# Fitting an antibody to a bacterial DUF3791 protein

How does an antibody grip a surface where acidic side chains lie among aromatic rings and small hydrophobic groups? Covering nonpolar atoms is generally favorable, but covering a carboxylate strips away its water, a cost that a polar partner must repay. A largely helical site on a bacterial DUF3791 domain-containing protein poses this problem.

Target sequence: MDKKILEFITFTIGSIANSVHKSPSEIYKILKQTNIIDGYLVPAYDVLHTFSRQYLVNDIIEFLEEKGVKLC

Starting antibody Fv: VH: QVQLVQSGSEVKKPGASVTVSCKASGYNFLHYLSHWVRQAPGQGLEWIGWITYGKDASNYGQKFEDRVSMTRETSISTAYMELRSLRSDDTAVYYCLTTRIRRDSGIDYWGQGTLVTVSS VL: DIQMTQSPSTLSASVGDRVTITCRASQTVYQNLAWYQQKPGKAPNILIYKASDLKNGVPARFSGGGSGTEFTLTISGLQPDDFATYYCQQNRSLRVTFGQGTKVEIK

The two are predicted to dock like this:
């Protein structure tokens, strides 16, 4: 995995964890199980890394809800 | 319902430029990519590039990188593709194609196509 | 970029036939594979997304299969409306790519 993409994934997990008051470990598990890491963050890095932190977090929360997963 | 309406057909001379527009309606486009795809007569589909509606980010096919520019006007939900230094083999129908950045929903909208004819 | 290779390029068939079109990717695209139908003078229409998920309104005689690098589109009981050109498209990458197309012609 490209170093920039790994850093982006780590940043994204941390940002969500902080926003929803859950551990980074729990967020990682959820994003992995829902295929958001491998199916979204990695292949769409070129677009997603240009989003503000808040917009990115909201986008992923909405995507999880579309998949039937609520973080709050 | 989402609709993509493209600008009308164009006839150009070699060496000229063309700009095709694609106006979208019916959706919040921050979650979407605007792609451009072309099809020469009797040929298959050829991806040209994409641009976002939100941030100013774009990515072009290697074949087009030196000659294409994609822009957007977010306030009127319109994407533009400019192709410069036209050649006769650029004659094609040009399509805008809007997809979700999240790719597991089957949401995929095509414009009606714009015929660009480059006559020598 | 991920290269998509379709076979056959042209297929002659009769109404009622079962036809199968194959698509191979140069690297894994997982399930990020769509199938399109295109009729002359019109934009392509999506039939299948996520390799096997049928778009709403598409007849059940269309089905998709496969994952990773090898995929199929099957039309069971070909109808007159199905004589068209079919394309596979990978969308694993934002740099999407299409197969060369398969023209299904009336025999």
């Amino acid at each position: 995995m490209d170093k920039k993409i790994l850093e982006f994934i780590t940043f994204t997990i941390g940002s969500i964890a902080n926003s929803v008051h859950k551990s980074p470990s729990e967020i990682y598990k959820i994003l992995k199980q829902t295929n958001i890491i491998d199916g979204y963050l990695v292949p769409a890095y070129d677009v997603l890394h240009t989003f503000s932190r808040q917009y990115l977090v909201n986008d992923i929360i909405e995507f999880l809800e579309e998949k039937g997963v609520k973080l709050c | 319902q989402v609709q993509l309406v493209q600008s009308g057909s164009e006839v150009k001379k070699p060496g000229a430029s063309v700009t095709v527009s694609c106006k979208a309606s019916g959706y919040n486009f921050l979650h979407y990519l605007s792609h451009w795809v072309r099809q020469a007569p009797g040929q298959g589909l050829e991806w040209i590039g994409w641009i976002t509606y939100g941030k100013d980010a774009s990515n072009y096919g290697q074949k087009f990188e030196d000659r294409v520019s994609m822009t957007r006007e977010t306030s009127i939900s319109t994407a533009y593709m400019e192709l410069r230094s036209l050649r006769s083999d650029d004659t094609a129908v040009y399509y805008c194609l809007t997809t979700r950045i999240r790719r597991d929903s089957g949401i995929d909208y095509w414009g009606q196509g714009t015929l660009v004819t480059v006559s020598s | 970029d991920i290269q998509m290779t379709q076979s056959p390029s042209t297929l002659s068939a009769s109404v009622g036939d079962r036809v199968t079109i194959t698509c191979r990717a140069s690297q894994t695209v997982y399930q990020n594979l769509a199938w399109y139908q295109q009729k002359p003078g019109k934009a392509p229409n999506i039939l299948i997304y996520k390799a096997s998920d049928l778009k709403n309104g598409v007849p059940a005689r269309f089905s998709g299969g496969g994952s990773g690098t090898e995929f199929t589109l099957t039309i069971s009981g070909l109808q007159p409306d199905d004589f068209a050109t079919y394309y596979c498209q990978q969308n694993r990458s934002l740099r999407v790519t299409f197969g060369q197309g398969t023209k299904v012609e009336i025999k």

All structures and binding effects here, however believable, are computed and have not been measured. HC and LC mark the antibody's heavy and light chains, and numbering is sequential along each chain. Each mutant is built from, and compared with, the best design so far, called the reference.

## HC R103F

What does HC R103F do in CDR-H3? It is predicted to diminish binding. The arginine only grazes target G39, P43 and A44, and with phenylalanine the complex cannot be modelled reliably. Such light contacts do not explain the loss. The starting design remains the reference.

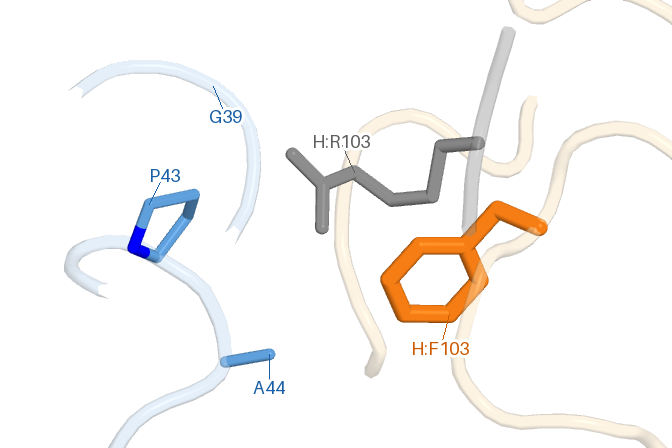
HC R103F is shown with the old side chain in gray, the new one in orange, and target G39, P43 and A44 in blue. Only one of the repeated predictions is pictured each time, with dashes for its possible hydrogen bonds; the text goes by what most predictions agree on, which may be fewer bonds.

## HC L30A and HC T52S

What happens when HC L30A and HC T52S shorten two side chains at once? Predicted affinity rises sharply, and this mutant becomes the reference. In CDR-H1, the leucine rests against target Y55 and hydrogen-bonds to it through the backbone, while alanine retains just the packing. In CDR-H2, the threonine presses on target V47, which serine scarcely reaches.

Less bulk may let the surrounding loops settle more comfortably, but the contacts show no obvious gain, and neither mutation can be credited alone.

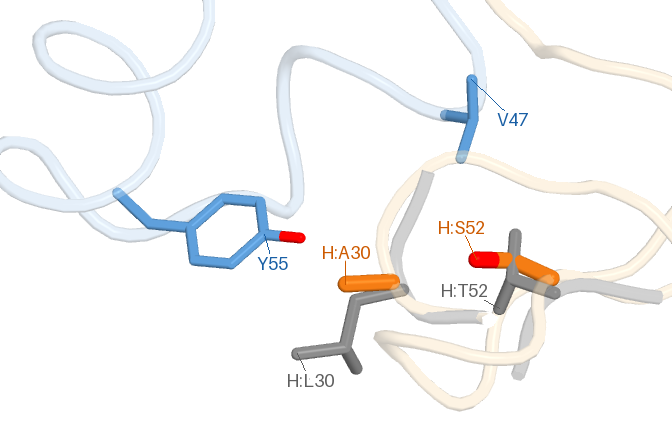
HC L30A and HC T52S appear with target V47 and Y55.

## HC H31R

How does a positive charge in CDR-H1, from HC H31R, fare? The modelled interaction gets much weaker. Histidine hydrogen-bonds to both target D59 and E62, whereas arginine forms a salt bridge with E62 alone. LC L94 also loses its packing against target V47. Charge attraction apparently cannot replace the fit of a compact ring that reaches both acids.

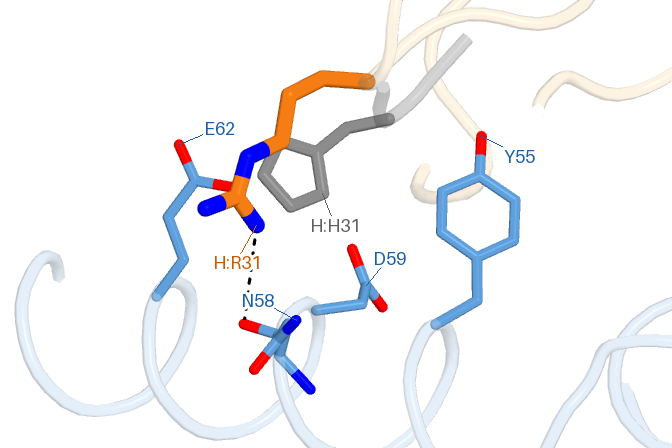
HC H31R is drawn near target Y55, D59 and E62, with the old binder laid onto the new pose.

## HC R102T and HC R103Q

What follows when HC R102T and HC R103Q neutralize neighboring arginines? Predicted affinity falls steeply, and no dependable binding geometry emerges. In the reference, HC R102 lies against target Y40 and F63, hydrogen-bonds to the D59 backbone, and forms salt bridges with D59, E62 and E66. HC R103 hydrogen-bonds to the backbone of target G39 and touches P43.

Arginine suits a mixed aromatic and acidic patch because its long stem can pack while its tip pairs with carboxylates. Losing HC R102 is probably the greater cost, though the paired mutations leave that unproven.

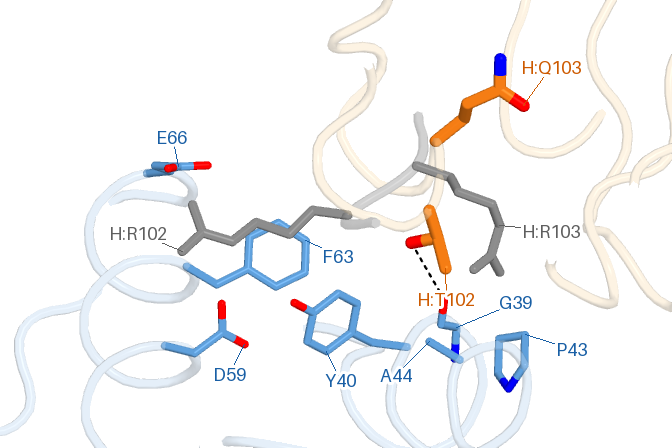
HC R102T and HC R103Q are shown among target G39, Y40, P43, D59, F63 and E66.

## HC H31Y

How does exchanging one ring for another through HC H31Y turn out? It is predicted to diminish binding greatly. Histidine's hydrogen bonds to target D59 and E62 are at stake, and the tyrosine mutant cannot be placed with confidence. Tyrosine and arginine both extend farther than histidine, which suggests that reach matters beside these acids.

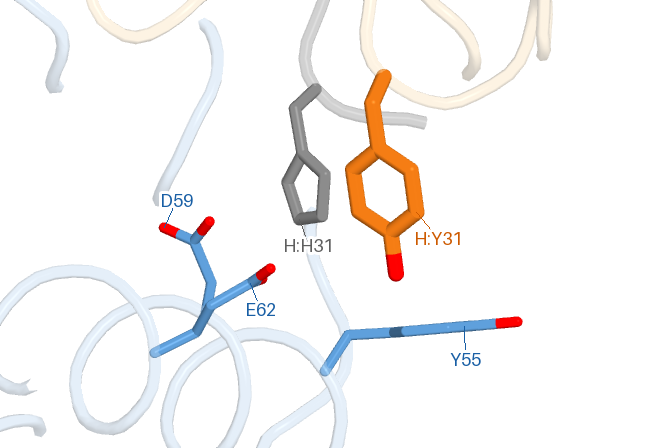
HC H31Y appears beside target Y55, D59 and E62.

## HC K55Y

What comes of HC K55Y in CDR-H2? The modelled interaction becomes far weaker. Lysine lies along target T50 and F51, while tyrosine leaves T50 to contact target F51 and Y55. Elsewhere, HC N59 gains a hydrogen bond to target D46, but HC I101 loses its packing against target Y40. The new contacts seem not to repay those surrendered.

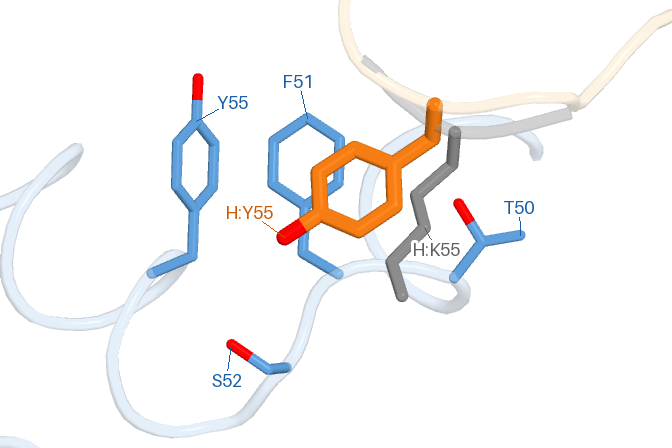
HC K55Y is shown with target T50, F51, S52 and Y55.

## HC L33F

How does the site respond to the extra bulk of HC L33F? Predicted affinity drops heavily. This CDR-H1 leucine just brushes target V47, and phenylalanine leaves the docking uncertain. A light contact need not mean spare room, and the rigid ring may crowd its neighbors.

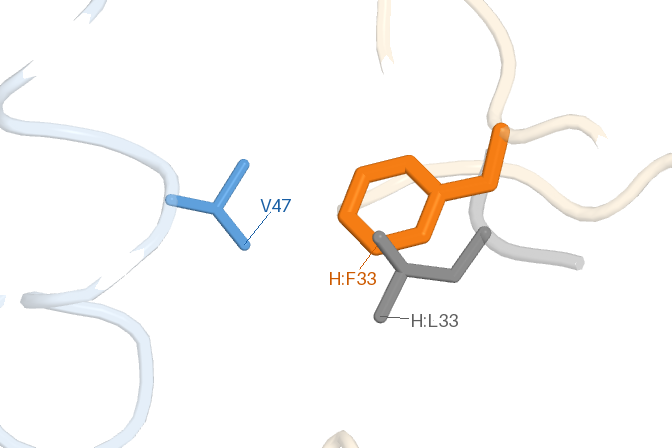
HC L33F is drawn next to target V47.

## HC K55P

What is the effect of proline, introduced by HC K55P? The modelled interaction gets weaker. Proline keeps lysine's packing against target T50 and F51, and HC D104 gains contact with target F63, so the contacts do not account for the decline. Proline's constrained backbone may suit this loop poorly.

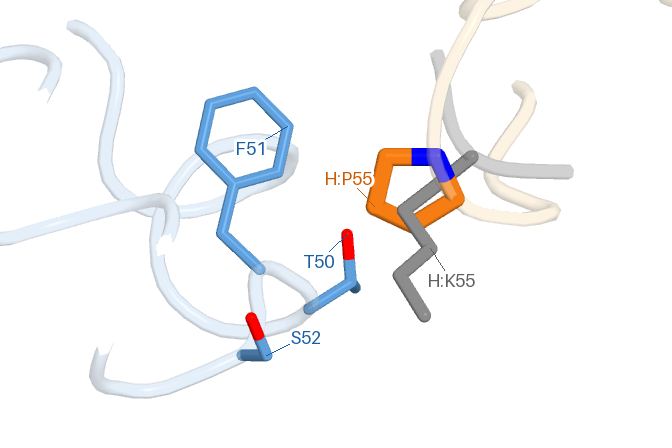
HC K55P appears with target T50, F51 and S52.

## LC L94F

What does LC L94F bring to CDR-L3? It brings a large fall in predicted affinity. Leucine nestles against target A44 and V47, whereas the phenylalanine mutant has no trustworthy bound arrangement. Both side chains are hydrophobic, so size or shape is the likelier difficulty.

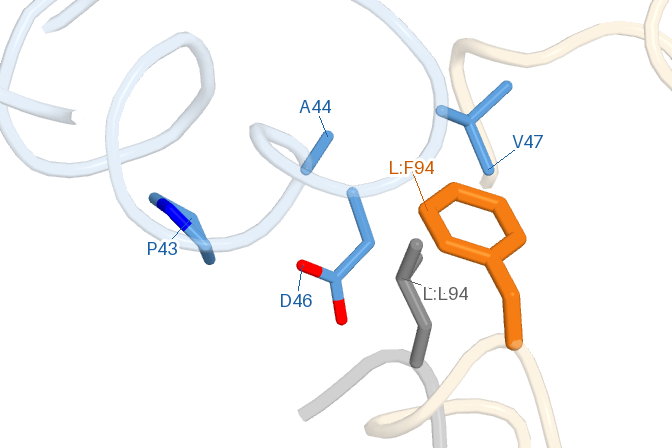
LC L94F is shown near target P43, A44, D46 and V47.

## HC S52V

How does trading a hydroxyl for nonpolar bulk with HC S52V work out? Binding is predicted to diminish severely. Serine makes only glancing contact with target V47, and valine yields no reliable model of the complex. Valine branches close to the backbone, like the original threonine, so this position may prefer a small, unbranched residue.

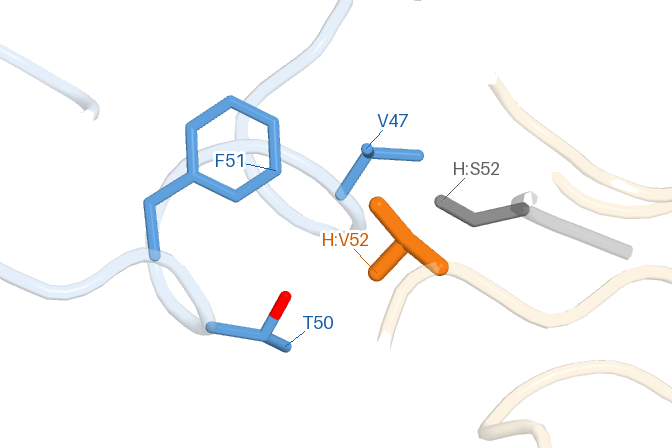
HC S52V appears alongside target V47, T50 and F51.

## HC W50L

What happens when HC W50L replaces a CDR-H2 ring system? Predicted affinity falls a long way. Tryptophan covers target D46 and V47, and with leucine the antibody's placement is unresolved. The smaller side chain probably cannot reproduce the broad, flat face of the indole.

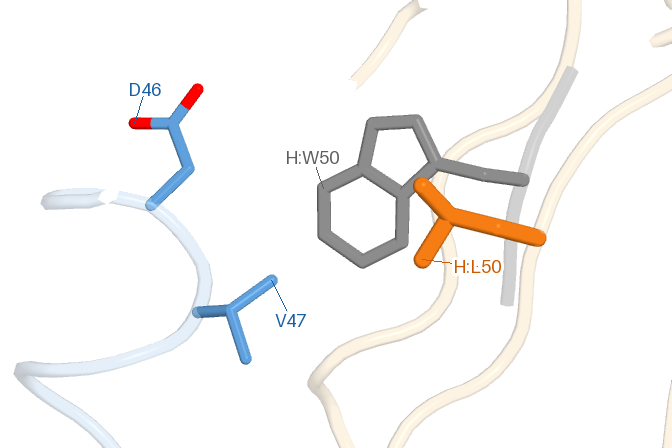
HC W50L is drawn with target D46 and V47.

## LC L94R

How does the charged side chain of LC L94R perform? The modelled interaction weakens. Where leucine contacts target A44 and V47, arginine lies against D46 and V47, adding a salt bridge and a backbone hydrogen bond to D46.

The antibody also shifts. HC W50, A57 and I101 gain contact with target F51, but HC W50 parts from target D46, HC K55 from target T50, and HC I101 from target Y40. That rearrangement may cost more than the salt bridge returns.

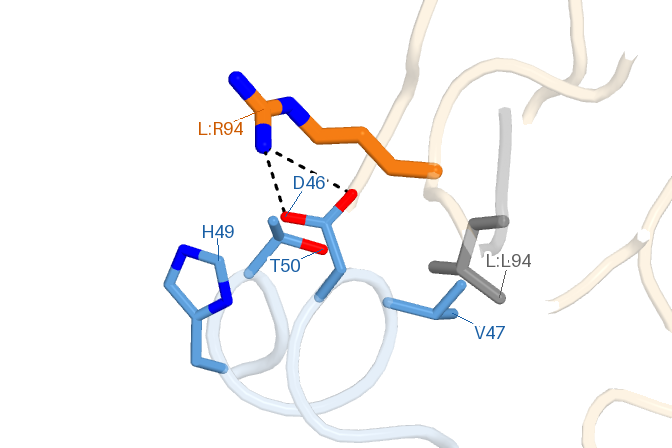
LC L94R is shown near target D46, V47, H49 and T50, with the old binder laid onto the new pose.

## HC G54H

What does adding a side chain through HC G54H do? It is predicted to boost binding, and the mutant becomes the reference. Glycine has no consistent contact with the target, while histidine leans on target F51 and Y55. HC D104 also gains packing against target F63, as does LC R92 against target P43. The imidazole plausibly helps by covering aromatic surface that glycine cannot reach.

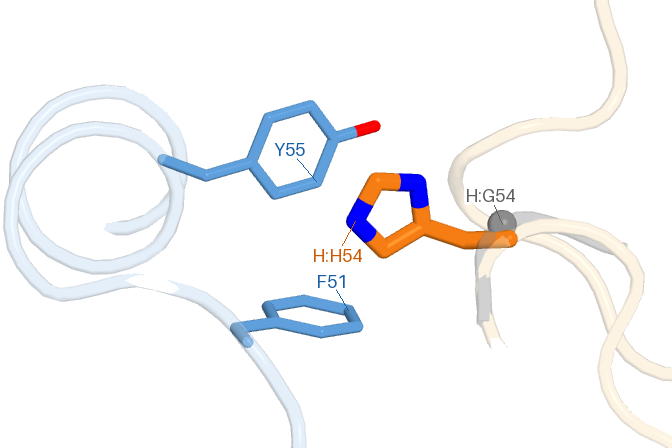
HC G54H appears with target F51 and Y55.

## HC K55N

With that histidine next door, how does HC K55N fare? Predicted affinity rises, and the mutation is carried into the reference. Lysine now rests only on target T50, whereas asparagine hydrogen-bonds to both its side chain and its backbone. HC A57 also comes to rest against T50. A short amide seems to supply polar pairing that lysine, tyrosine and proline do not, although the latter two are modelled without HC H54.

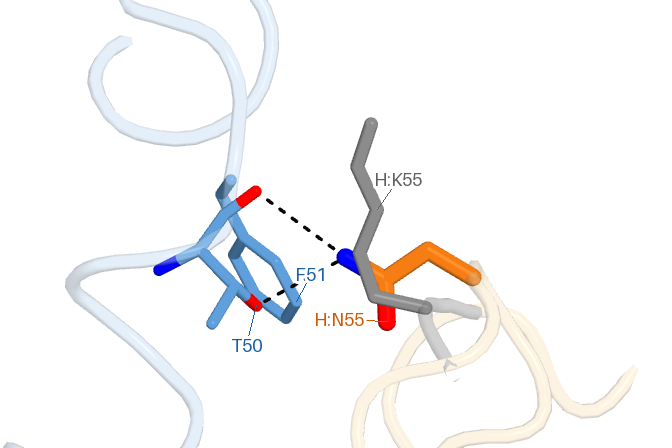
HC K55N is shown beside target T50 and F51.

## LC L94H

What results from putting a polar ring in CDR-L3 with LC L94H? The modelled interaction is much weaker, so leucine stays. Histidine preserves the contacts with target A44 and V47, but HC I101 loses target Y40, and LC R92 loses its hydrogen bond to the target D38 backbone. HC D104 gives up its salt bridge with target K67 and sits near the like-charged target E66. The penalty appears to spread across the interface, perhaps because this spot needs leucine's shape.

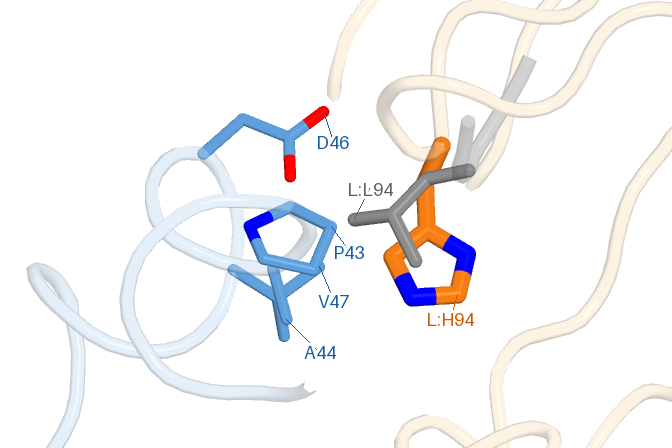
LC L94H is drawn among target P43, A44, D46 and V47.

## HC L30A, T52S, G54H and K55N together

Which design is best overall? It is the one carrying these four HC mutations, with a confidently modelled interface and far higher predicted affinity than the start.

Final sequence: VH: QVQLVQSGSEVKKPGASVTVSCKASGYNFAHYLSHWVRQAPGQGLEWIGWISYHNDASNYGQKFEDRVSMTRETSISTAYMELRSLRSDDTAVYYCLTTRIRRDSGIDYWGQGTLVTVSS VL: DIQMTQSPSTLSASVGDRVTITCRASQTVYQNLAWYQQKPGKAPNILIYKASDLKNGVPARFSGGGSGTEFTLTISGLQPDDFATYYCQQNRSLRVTFGQGTKVEIK

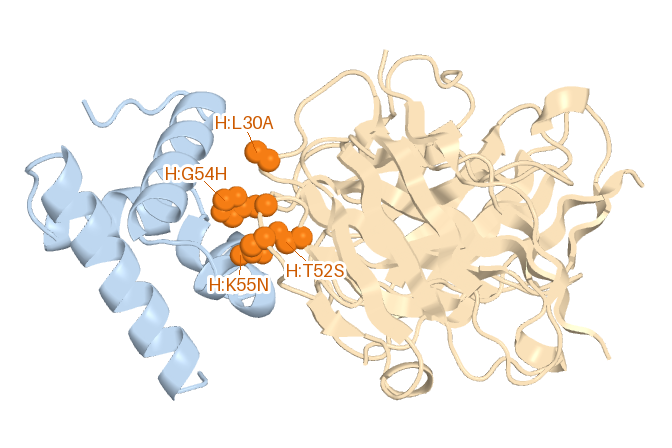
The whole final complex shows the target in pale blue and the binder in pale orange, with side chains that differ from the start as orange spheres.

What does this target want from a binder? At its acidic patch, the predictions favor arginine at HC 102, spanning target Y40, F63, D59, E62 and E66, and a compact histidine at HC 31 beside target D59. Salt bridges from HC R100 to target E66 and HC D104 to target K67 accompany them, though neither is tested by mutation. Around target V47, the favored model uses the broad HC W50, leucines at HC 33 and LC 94, and the untested HC I101. Near target T50, F51 and Y55, it has histidine at HC 54 for packing and asparagine at HC 55 for hydrogen bonding. Small residues at HC 30 and 52 are favored as a pair.

The predictions argue against removing the arginines at HC 102 and 103 together, enlarging HC 31, 33 or 52, shrinking HC 50, and placing tyrosine or proline at HC 55. They also disfavor phenylalanine at HC 103 and a ring or positive charge at LC 94, even when the local contacts look attractive.